# Fitting a nanobody to a bacterial ABM domain

How do you grip a surface where oily side chains lie among charges and exposed backbone? That was the problem posed by this site on a bacterial ABM domain-containing protein. Covering its helices and strands meant shielding hydrophobic patches from water without leaving polar groups short of partners.

The target sequence: MIQISGTIKLGRTIDAATRKAIVEMVRASRAEDGCLDYTFASDIADPDTLILFERWRDRAALDAHGQSEHMAEFQKVMAANPPQSRDLRIYETDDGQPLG

The starting nanobody: QVQLQESGGGLVQAGGSLRLSCAASGFTVFYYDMGWYRQAPGKEREFVAAIKFLFGTEYADSVKGRFTISRDNAKNTVYLQMNSLKPEDTAVYYCAARVLESGRLQDYWGQGTQVTVSS

Folding the sequences together gives this model.
């Protein structure tokens, strides 16, 4: 299982076009074969910071996601107004143990 | 197997342009940081440009405004567009990637492509 997670500092308030692109990307990504989780969230303490959380079954699923049409469309929108910075990490790991 | 293959180098007059390509196999370029480095004779290898996972680009101060890094996910290829070339840009240009293998990020390098800028 492959996890990608971390923060993206926008450096500005998210605009309507970017919000729409994120929603479309999330929904399309969640429908992919091998997508276990895909979420963008706002940091409640710092709303201009996005939290990204992805989990993929294997490398093949991740590679297919990277070449998807919805990824290409998402990149065009984000490139027009890029984030200020990011701290994203990739893990090759197990499913973890549930707490509680 | 991870492999990187550069192409597009050559001889160009000062003020000219070249576009370098780095074709990747064994991983998708989108999910990893990819970059260009260069090494002139008798000098250490130096950073030129990087394109980061999802968004973001970085450039060495010496090339900022003249060079542009980009990627084409469908072709699994990273490009370096070099404009307003100067004799000081003469070097072997290397494509590099940091790819997750066996739970660790590993560095991979191409064989390099020669860029020569004549005055």
């Amino acid at each position: 299982m492959i996890q990608i997670s971390g923060t993206i500092k926008l450096g500005r308030t998210i605009d309507a076009a970017t919000r729409k692109a994120i929603v479309e990307m999330v929904r399309a990504s969640r429908a992919e074969d091998g997508c276990l989780d895909y979420t963008f969230a706002s940091d409640i303490a710092d709303p201009d910071t996005l939290i990204l959380f992805e989990r993929w079954r294997d490398r093949a699923a991740l590679d297919a996601h990277g070449q998807s049409e919805h990824m290409a469309e998402f990149q065009k929108v984000m490139a027009a107004n890029p984030p200020q910075s990011r701290d994203l990490r990739i893990y090759e790991t197990d499913d973890g143990q549930p707490l509680g | 197997q991870v492999q990187l293959q550069e192409s597009g180098g050559g001889l160009v007059q000062a003020g000219g342009s070249l576009r370098l390509s780095c074709a990747a196999s064994g991983f998708t370029v989108f999910y990893y940081d990819m970059g260009w480095y260069r090494q002139a004779p008798g000098k250490e290898r130096e950073f030129v440009a990087a394109i980061k996972f999802l968004f973001g680009t970085e450039y060495a101060d010496s090339v900022k405004g003249r060079f542009t890094i980009s990627r084409d996910n469908a072709k699994n290829t990273v490009y370096l567009q070099m404009n307003s070339l100067k004799p000081e840009d003469t070097a072997v240009y290397y494509c590099a990637a940091r790819v997750l293998e066996s739970g660790r990020l590993q560095d991979y390098w191409g064989q390099g492509t020669q860029v020569t800028v004549s005055s």

Every structure and every shift in binding here came from computation, not from measurement. Each trial made one change to the reference, the best design up to that point. Numbering runs sequentially along each chain and follows no antibody scheme.

## CDR1 and CDR2, between helix and strand

Trial 1 made F55K in CDR2, where the phenylalanine lay against the target's I8, M78, P83 and R86. The variant was predicted to bind worse. It could not be placed reliably, so lost hydrophobic packing was only a plausible explanation.

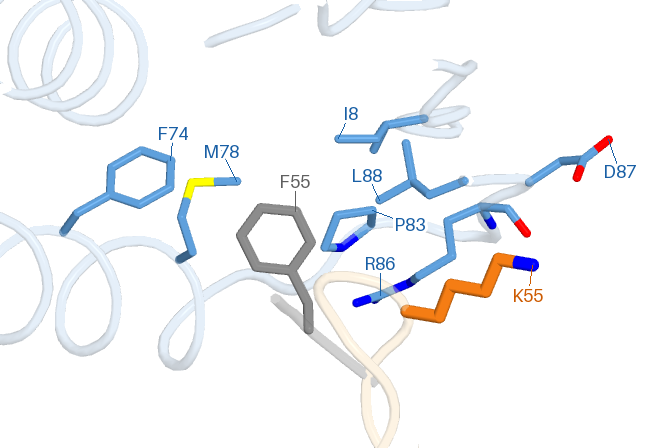
F55K laid onto the earlier design's pose, with the old side chain gray, the new one orange, and target residues including I8, M78, P83 and R86 blue. The close-ups each come from a single predicted structure, whose polar contacts are dashed; the text goes by what most predictions agree on, which may be fewer bonds.

Trial 2 brought Y31N to CDR1. The tyrosine touched the target's I4, L62, H65 and G66, and hydrogen-bonded to its E54 and H65. The result was a large predicted gain, and this became the reference. Asparagine rested on target L62 and bonded to its backbone. The binder's T28 gained hydrogen bonds to target D63 and Q67, although framework N73 lost one to target Q75. The shorter side chain probably let the loop settle against the helix.

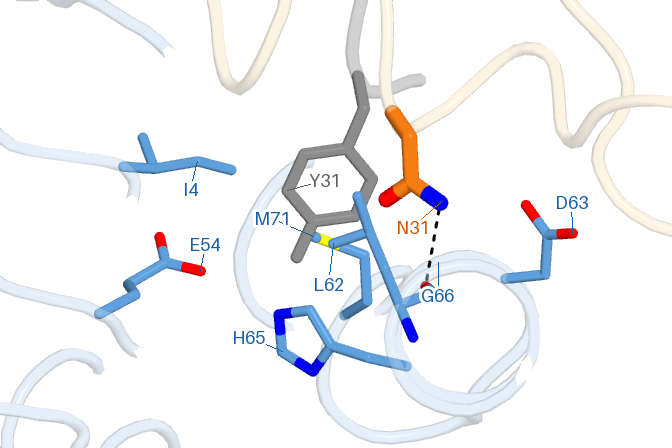
Y31N beside target E54, L62, H65 and G66.

Trial 3, K52I, replaced a CDR2 lysine that leaned on target R86. It was predicted to bind far worse. Isoleucine still met R86, and removing a like charge might have been expected to help, so the contacts did not explain the loss.

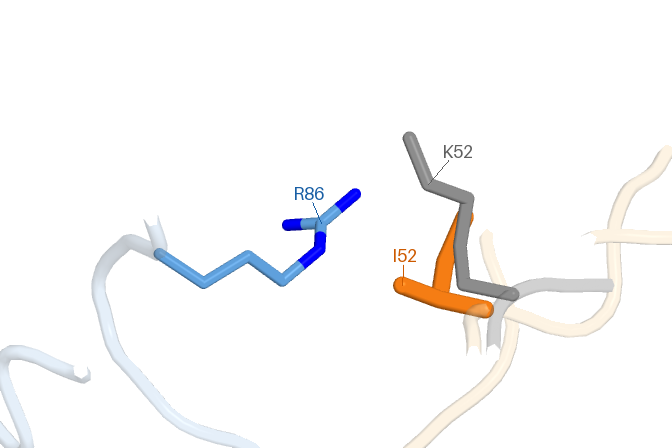
K52I beside target R86.

## Around target R59 and the E92 strand

In trial 4, G103P changed a CDR3 glycine whose backbone hydrogen-bonded to target E92. A predicted loss followed. Proline only grazed E92, though the binder's Y32 and S102 gained bonds to target R59 and E92, respectively. Proline lacks an amide hydrogen and stiffens a loop, and either could have cost the original bond.

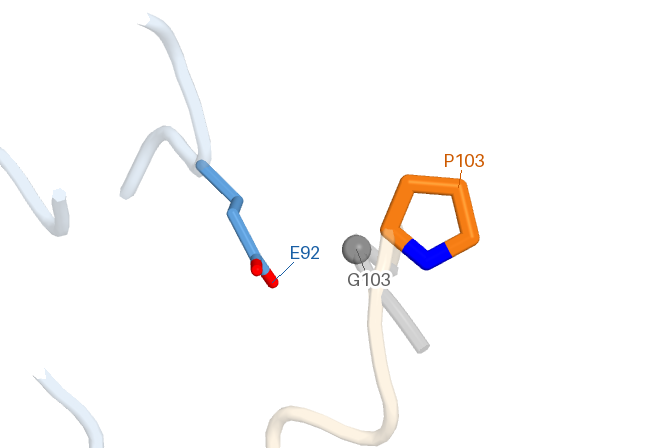
G103P beside target E92.

Trial 5, F27W, enlarged a CDR1 residue that just brushed target R59 and D63. The change was predicted to be neutral and was not kept. Tryptophan remained equally peripheral, and contacts gained and lost elsewhere may have cancelled.

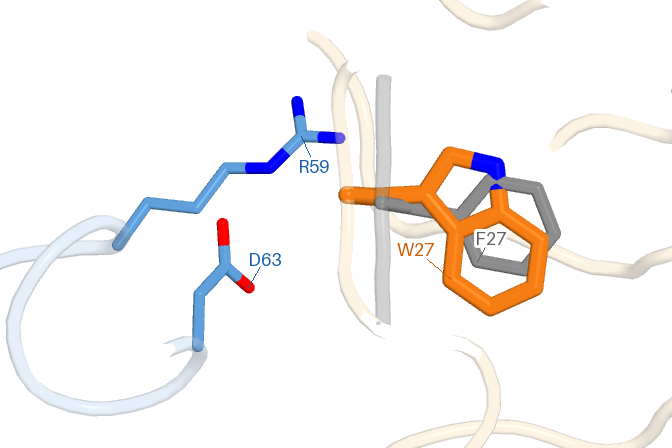
F27W near target R59 and D63.

Trial 6 made L100F in CDR3. Leucine sat on the target's I2 and I90, with its backbone bonded to target R59. The variant was a better predicted binder and became the reference. Phenylalanine preserved those contacts and also reached target Y91 and E92, suggesting that a broad, flat ring covered this strand more fully.

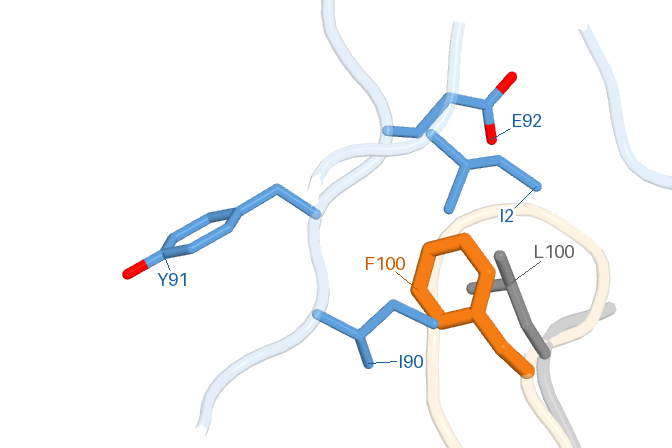
L100F with target I2, I90, Y91 and E92.

Trial 7, F100Y, added a hydroxyl to that ring spanning target I2 and I90 through E92. It was inferior by the score. Tyrosine gave up Y91 and E92, and the binder's G103 lost its bond to E92. The hydroxyl may have forced the ring into a less favorable position.

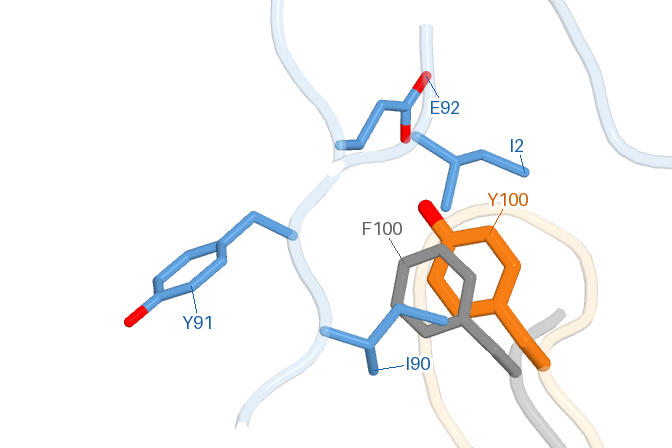
F100Y with target I2, I90, Y91 and E92.

## The L62 helix and the R86 strand

Trial 8 tried N31K, replacing the asparagine bonded to the backbone of target L62. This was predicted to be strongly deleterious. Lysine formed a salt bridge with target E54 and a hydrogen bond with target H65, but the L62 bond disappeared, as did the bond from binder T28 to target Q67. The new charge pair apparently could not repay disturbing the loop's fit.

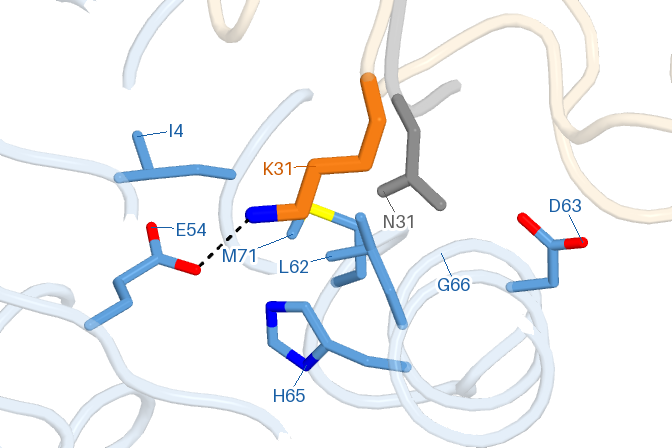
N31K among target E54, L62 and H65.

In trial 9, V99W replaced a CDR3 valine that scarcely reached target R59. The predicted loss was large. Tryptophan pressed against R59, while the binder's G26 lost its bond to that arginine and binder T28 lost contact with target G66 and Q67. Bulk here probably displaced CDR1.

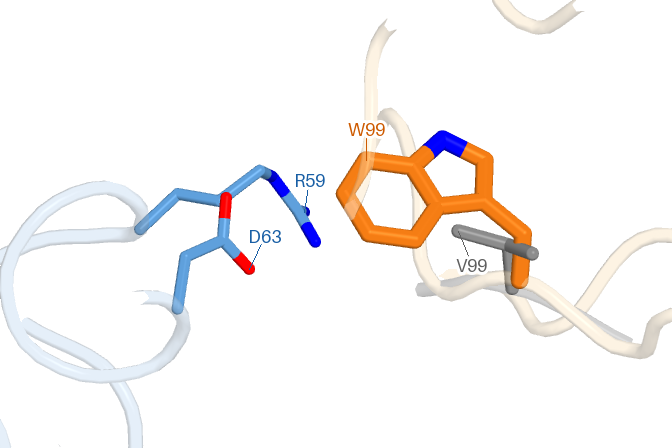
V99W near target R59 and D63.

Trial 10 made K52T, with the lysine now only skimming target R86. The variant was a poorer predicted binder. Threonine hydrogen-bonded to R86, but the binder's L54 and F55 slipped off target F74 and S85, respectively. Lysine may have supported the shape of CDR2 in a way that neither β-branched replacement could.

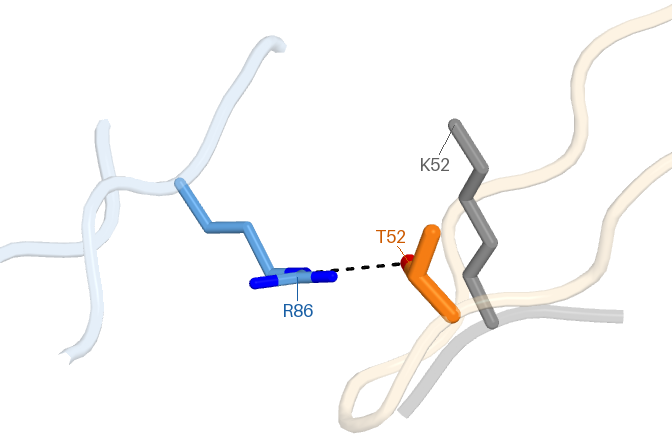
K52T beside target R86.

Trial 11, L54S, changed a CDR2 leucine nestled among the target's I8, F74 and L88. Predicted binding fell steeply. Serine bonded to target R86 instead, and the binder's F53 lost its own backbone bond to that residue. The new polar contacts seemed a poor exchange for filling a hydrophobic patch.

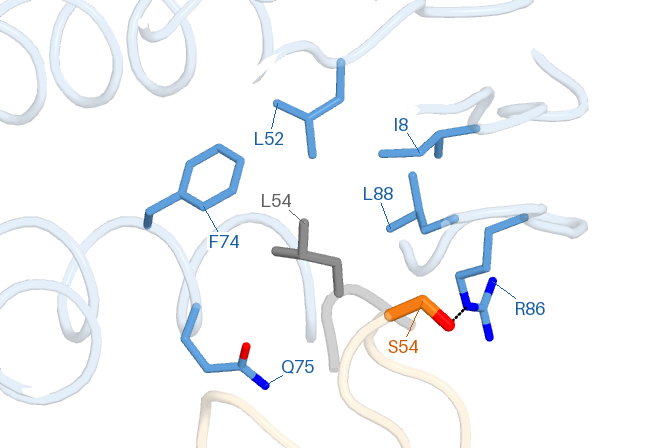
L54S among target I8, F74, R86 and L88.

Trial 12, V99Y, returned to the valine at the fringe of target R59. It was far inferior by the score. Tyrosine lay against R59, but binder T28 lost its bond to target D63, and the binder's F30 and L54 lost target M71 and I8, respectively. Like tryptophan, it appeared to gain local contact at the expense of other loops.

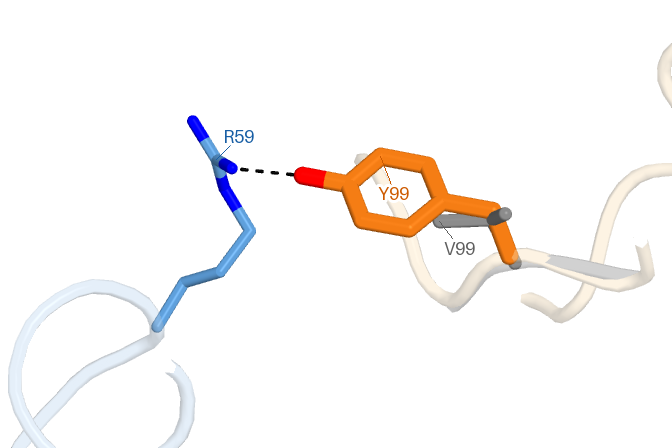
V99Y beside target R59.

Trial 13, N31L, exchanged the amide bonded to target L62 for a hydrocarbon of similar size. The variant was predicted to bind much worse. Leucine touched target L62 and G66 but could not supply the hydrogen bond. Taken with tyrosine and lysine, this suggested that the position needed both compactness and polarity.

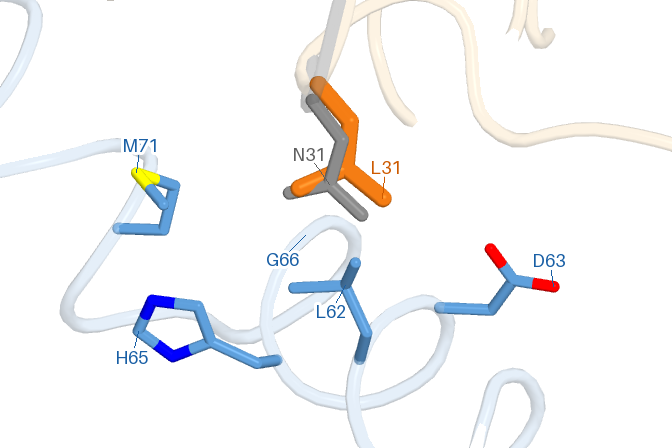
N31L beside target L62 and G66.

In trial 14, F53K replaced a CDR2 residue whose ring lay on target L88 and whose backbone bonded to target R86. Predicted binding was essentially unchanged, and the reference stayed. Lysine lost the L88 contact but retained the backbone bond, implying that the ring mattered little.

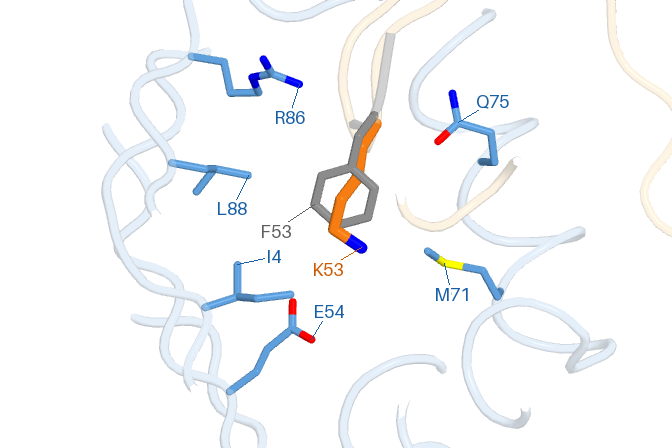
F53K near target R86 and L88.

Trial 15 repeated F55K in the current reference, where the ring rested on target P83, S85 and R86. The change was predicted to be deleterious. Lysine made only glancing contact with target P82 and P83, and its binder neighbor L54 left target I8 and L88. The ring likely helped seat that leucine.

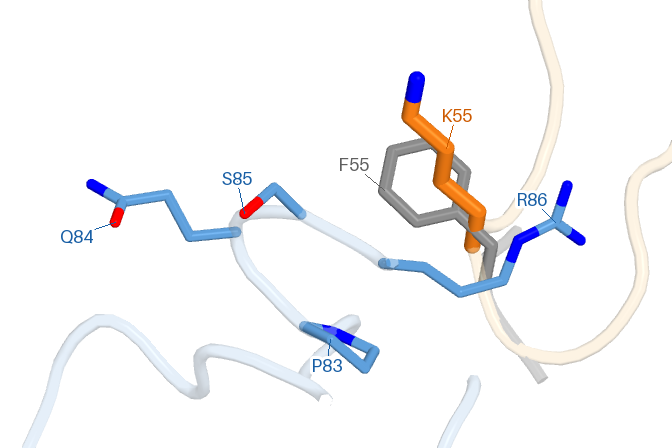
F55K alongside target P83, S85 and R86.

## The I90 patch and the helix at Q67

Trial 16, F100A, put a methyl group where phenylalanine covered target I2, I90, Y91 and E92. A large predicted loss resulted. No dependable model of the complex emerged, but alanine was presumably too small to cover the patch.

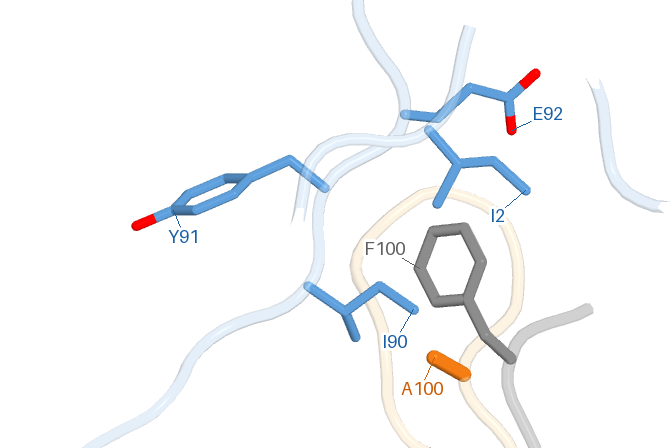
F100A laid onto the earlier design's pose, with target I2, I90, Y91 and E92.

Trial 17, F100S, offered a small polar residue in place of the ring on that same patch. It was predicted to bind far worse. Its placement was also uncertain, leaving only the inference that a hydroxyl could not substitute for hydrophobic area.

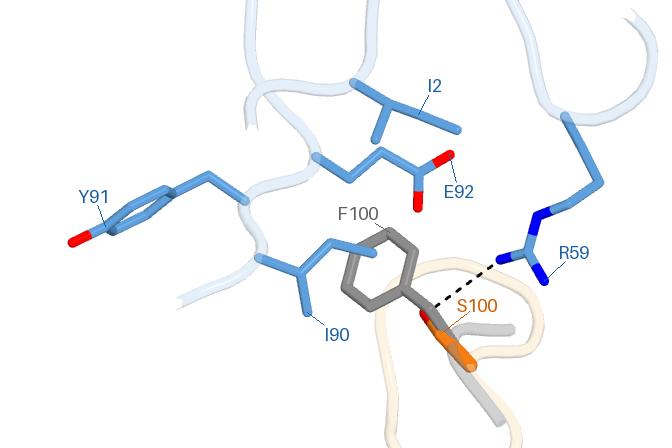
F100S with target I2, R59, I90, Y91 and E92.

Trial 18 made T28S in CDR1. Threonine touched target G66 and Q67, hydrogen-bonding to Q67 and to the backbone of target D63. The change was predicted to be beneficial and was kept. Serine held on to Q67 and switched from the backbone of D63 to that of G66, while the backbone of binder N73 gained a bond to Q67. Removing the methyl group may have allowed a closer fit.

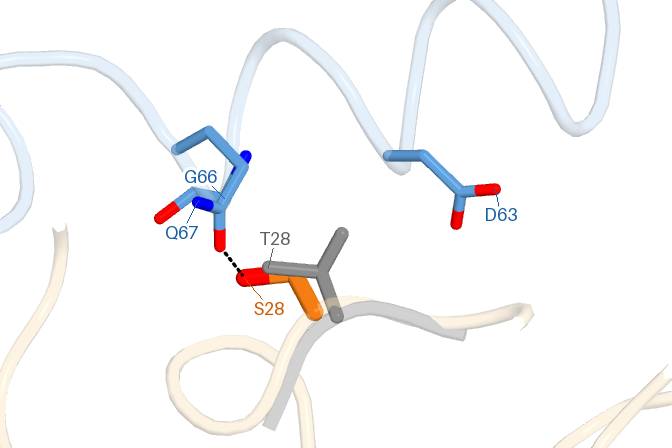
T28S beside target D63, G66 and Q67.

## The whole interface

The best design overall carried T28S, Y31N and L100F. It was predicted to bind far better than the start, and its interface was modelled with confidence.

Its sequence: QVQLQESGGGLVQAGGSLRLSCAASGFSVFNYDMGWYRQAPGKEREFVAAIKFLFGTEYADSVKGRFTISRDNAKNTVYLQMNSLKPEDTAVYYCAARVFESGRLQDYWGQGTQVTVSS

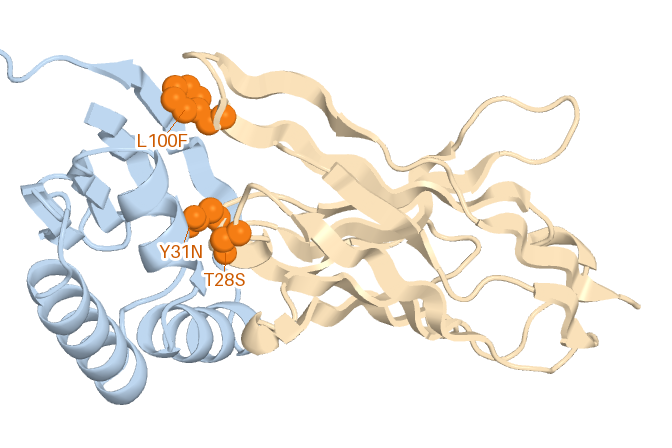
The final complex, with the target pale blue, the binder pale orange, and side chains that differ from the start as orange spheres.

So what did this target want? Along its helix, the predictions favored short polar side chains that could bond to backbone: serine at binder position 28 and asparagine at 31. Over its strands, they favored hydrophobic cover, with binder L54 against target I8, L88 and helical F74, binder F55 along target P83 to R86, and binder F100 over target I2 and I90. They also favored keeping the binder's V99, G103 and, for unclear reasons, K52, while position 53 tolerated lysine with its backbone bond intact.

The predictions argued against large aromatics at binder position 99, long or purely oily residues at 31, polar replacements at 54 and 55, proline at 103, and shrinking or hydroxylating the ring at 100. A new salt bridge or hydrogen bond did not ensure a predicted gain when contacts elsewhere were given up for it.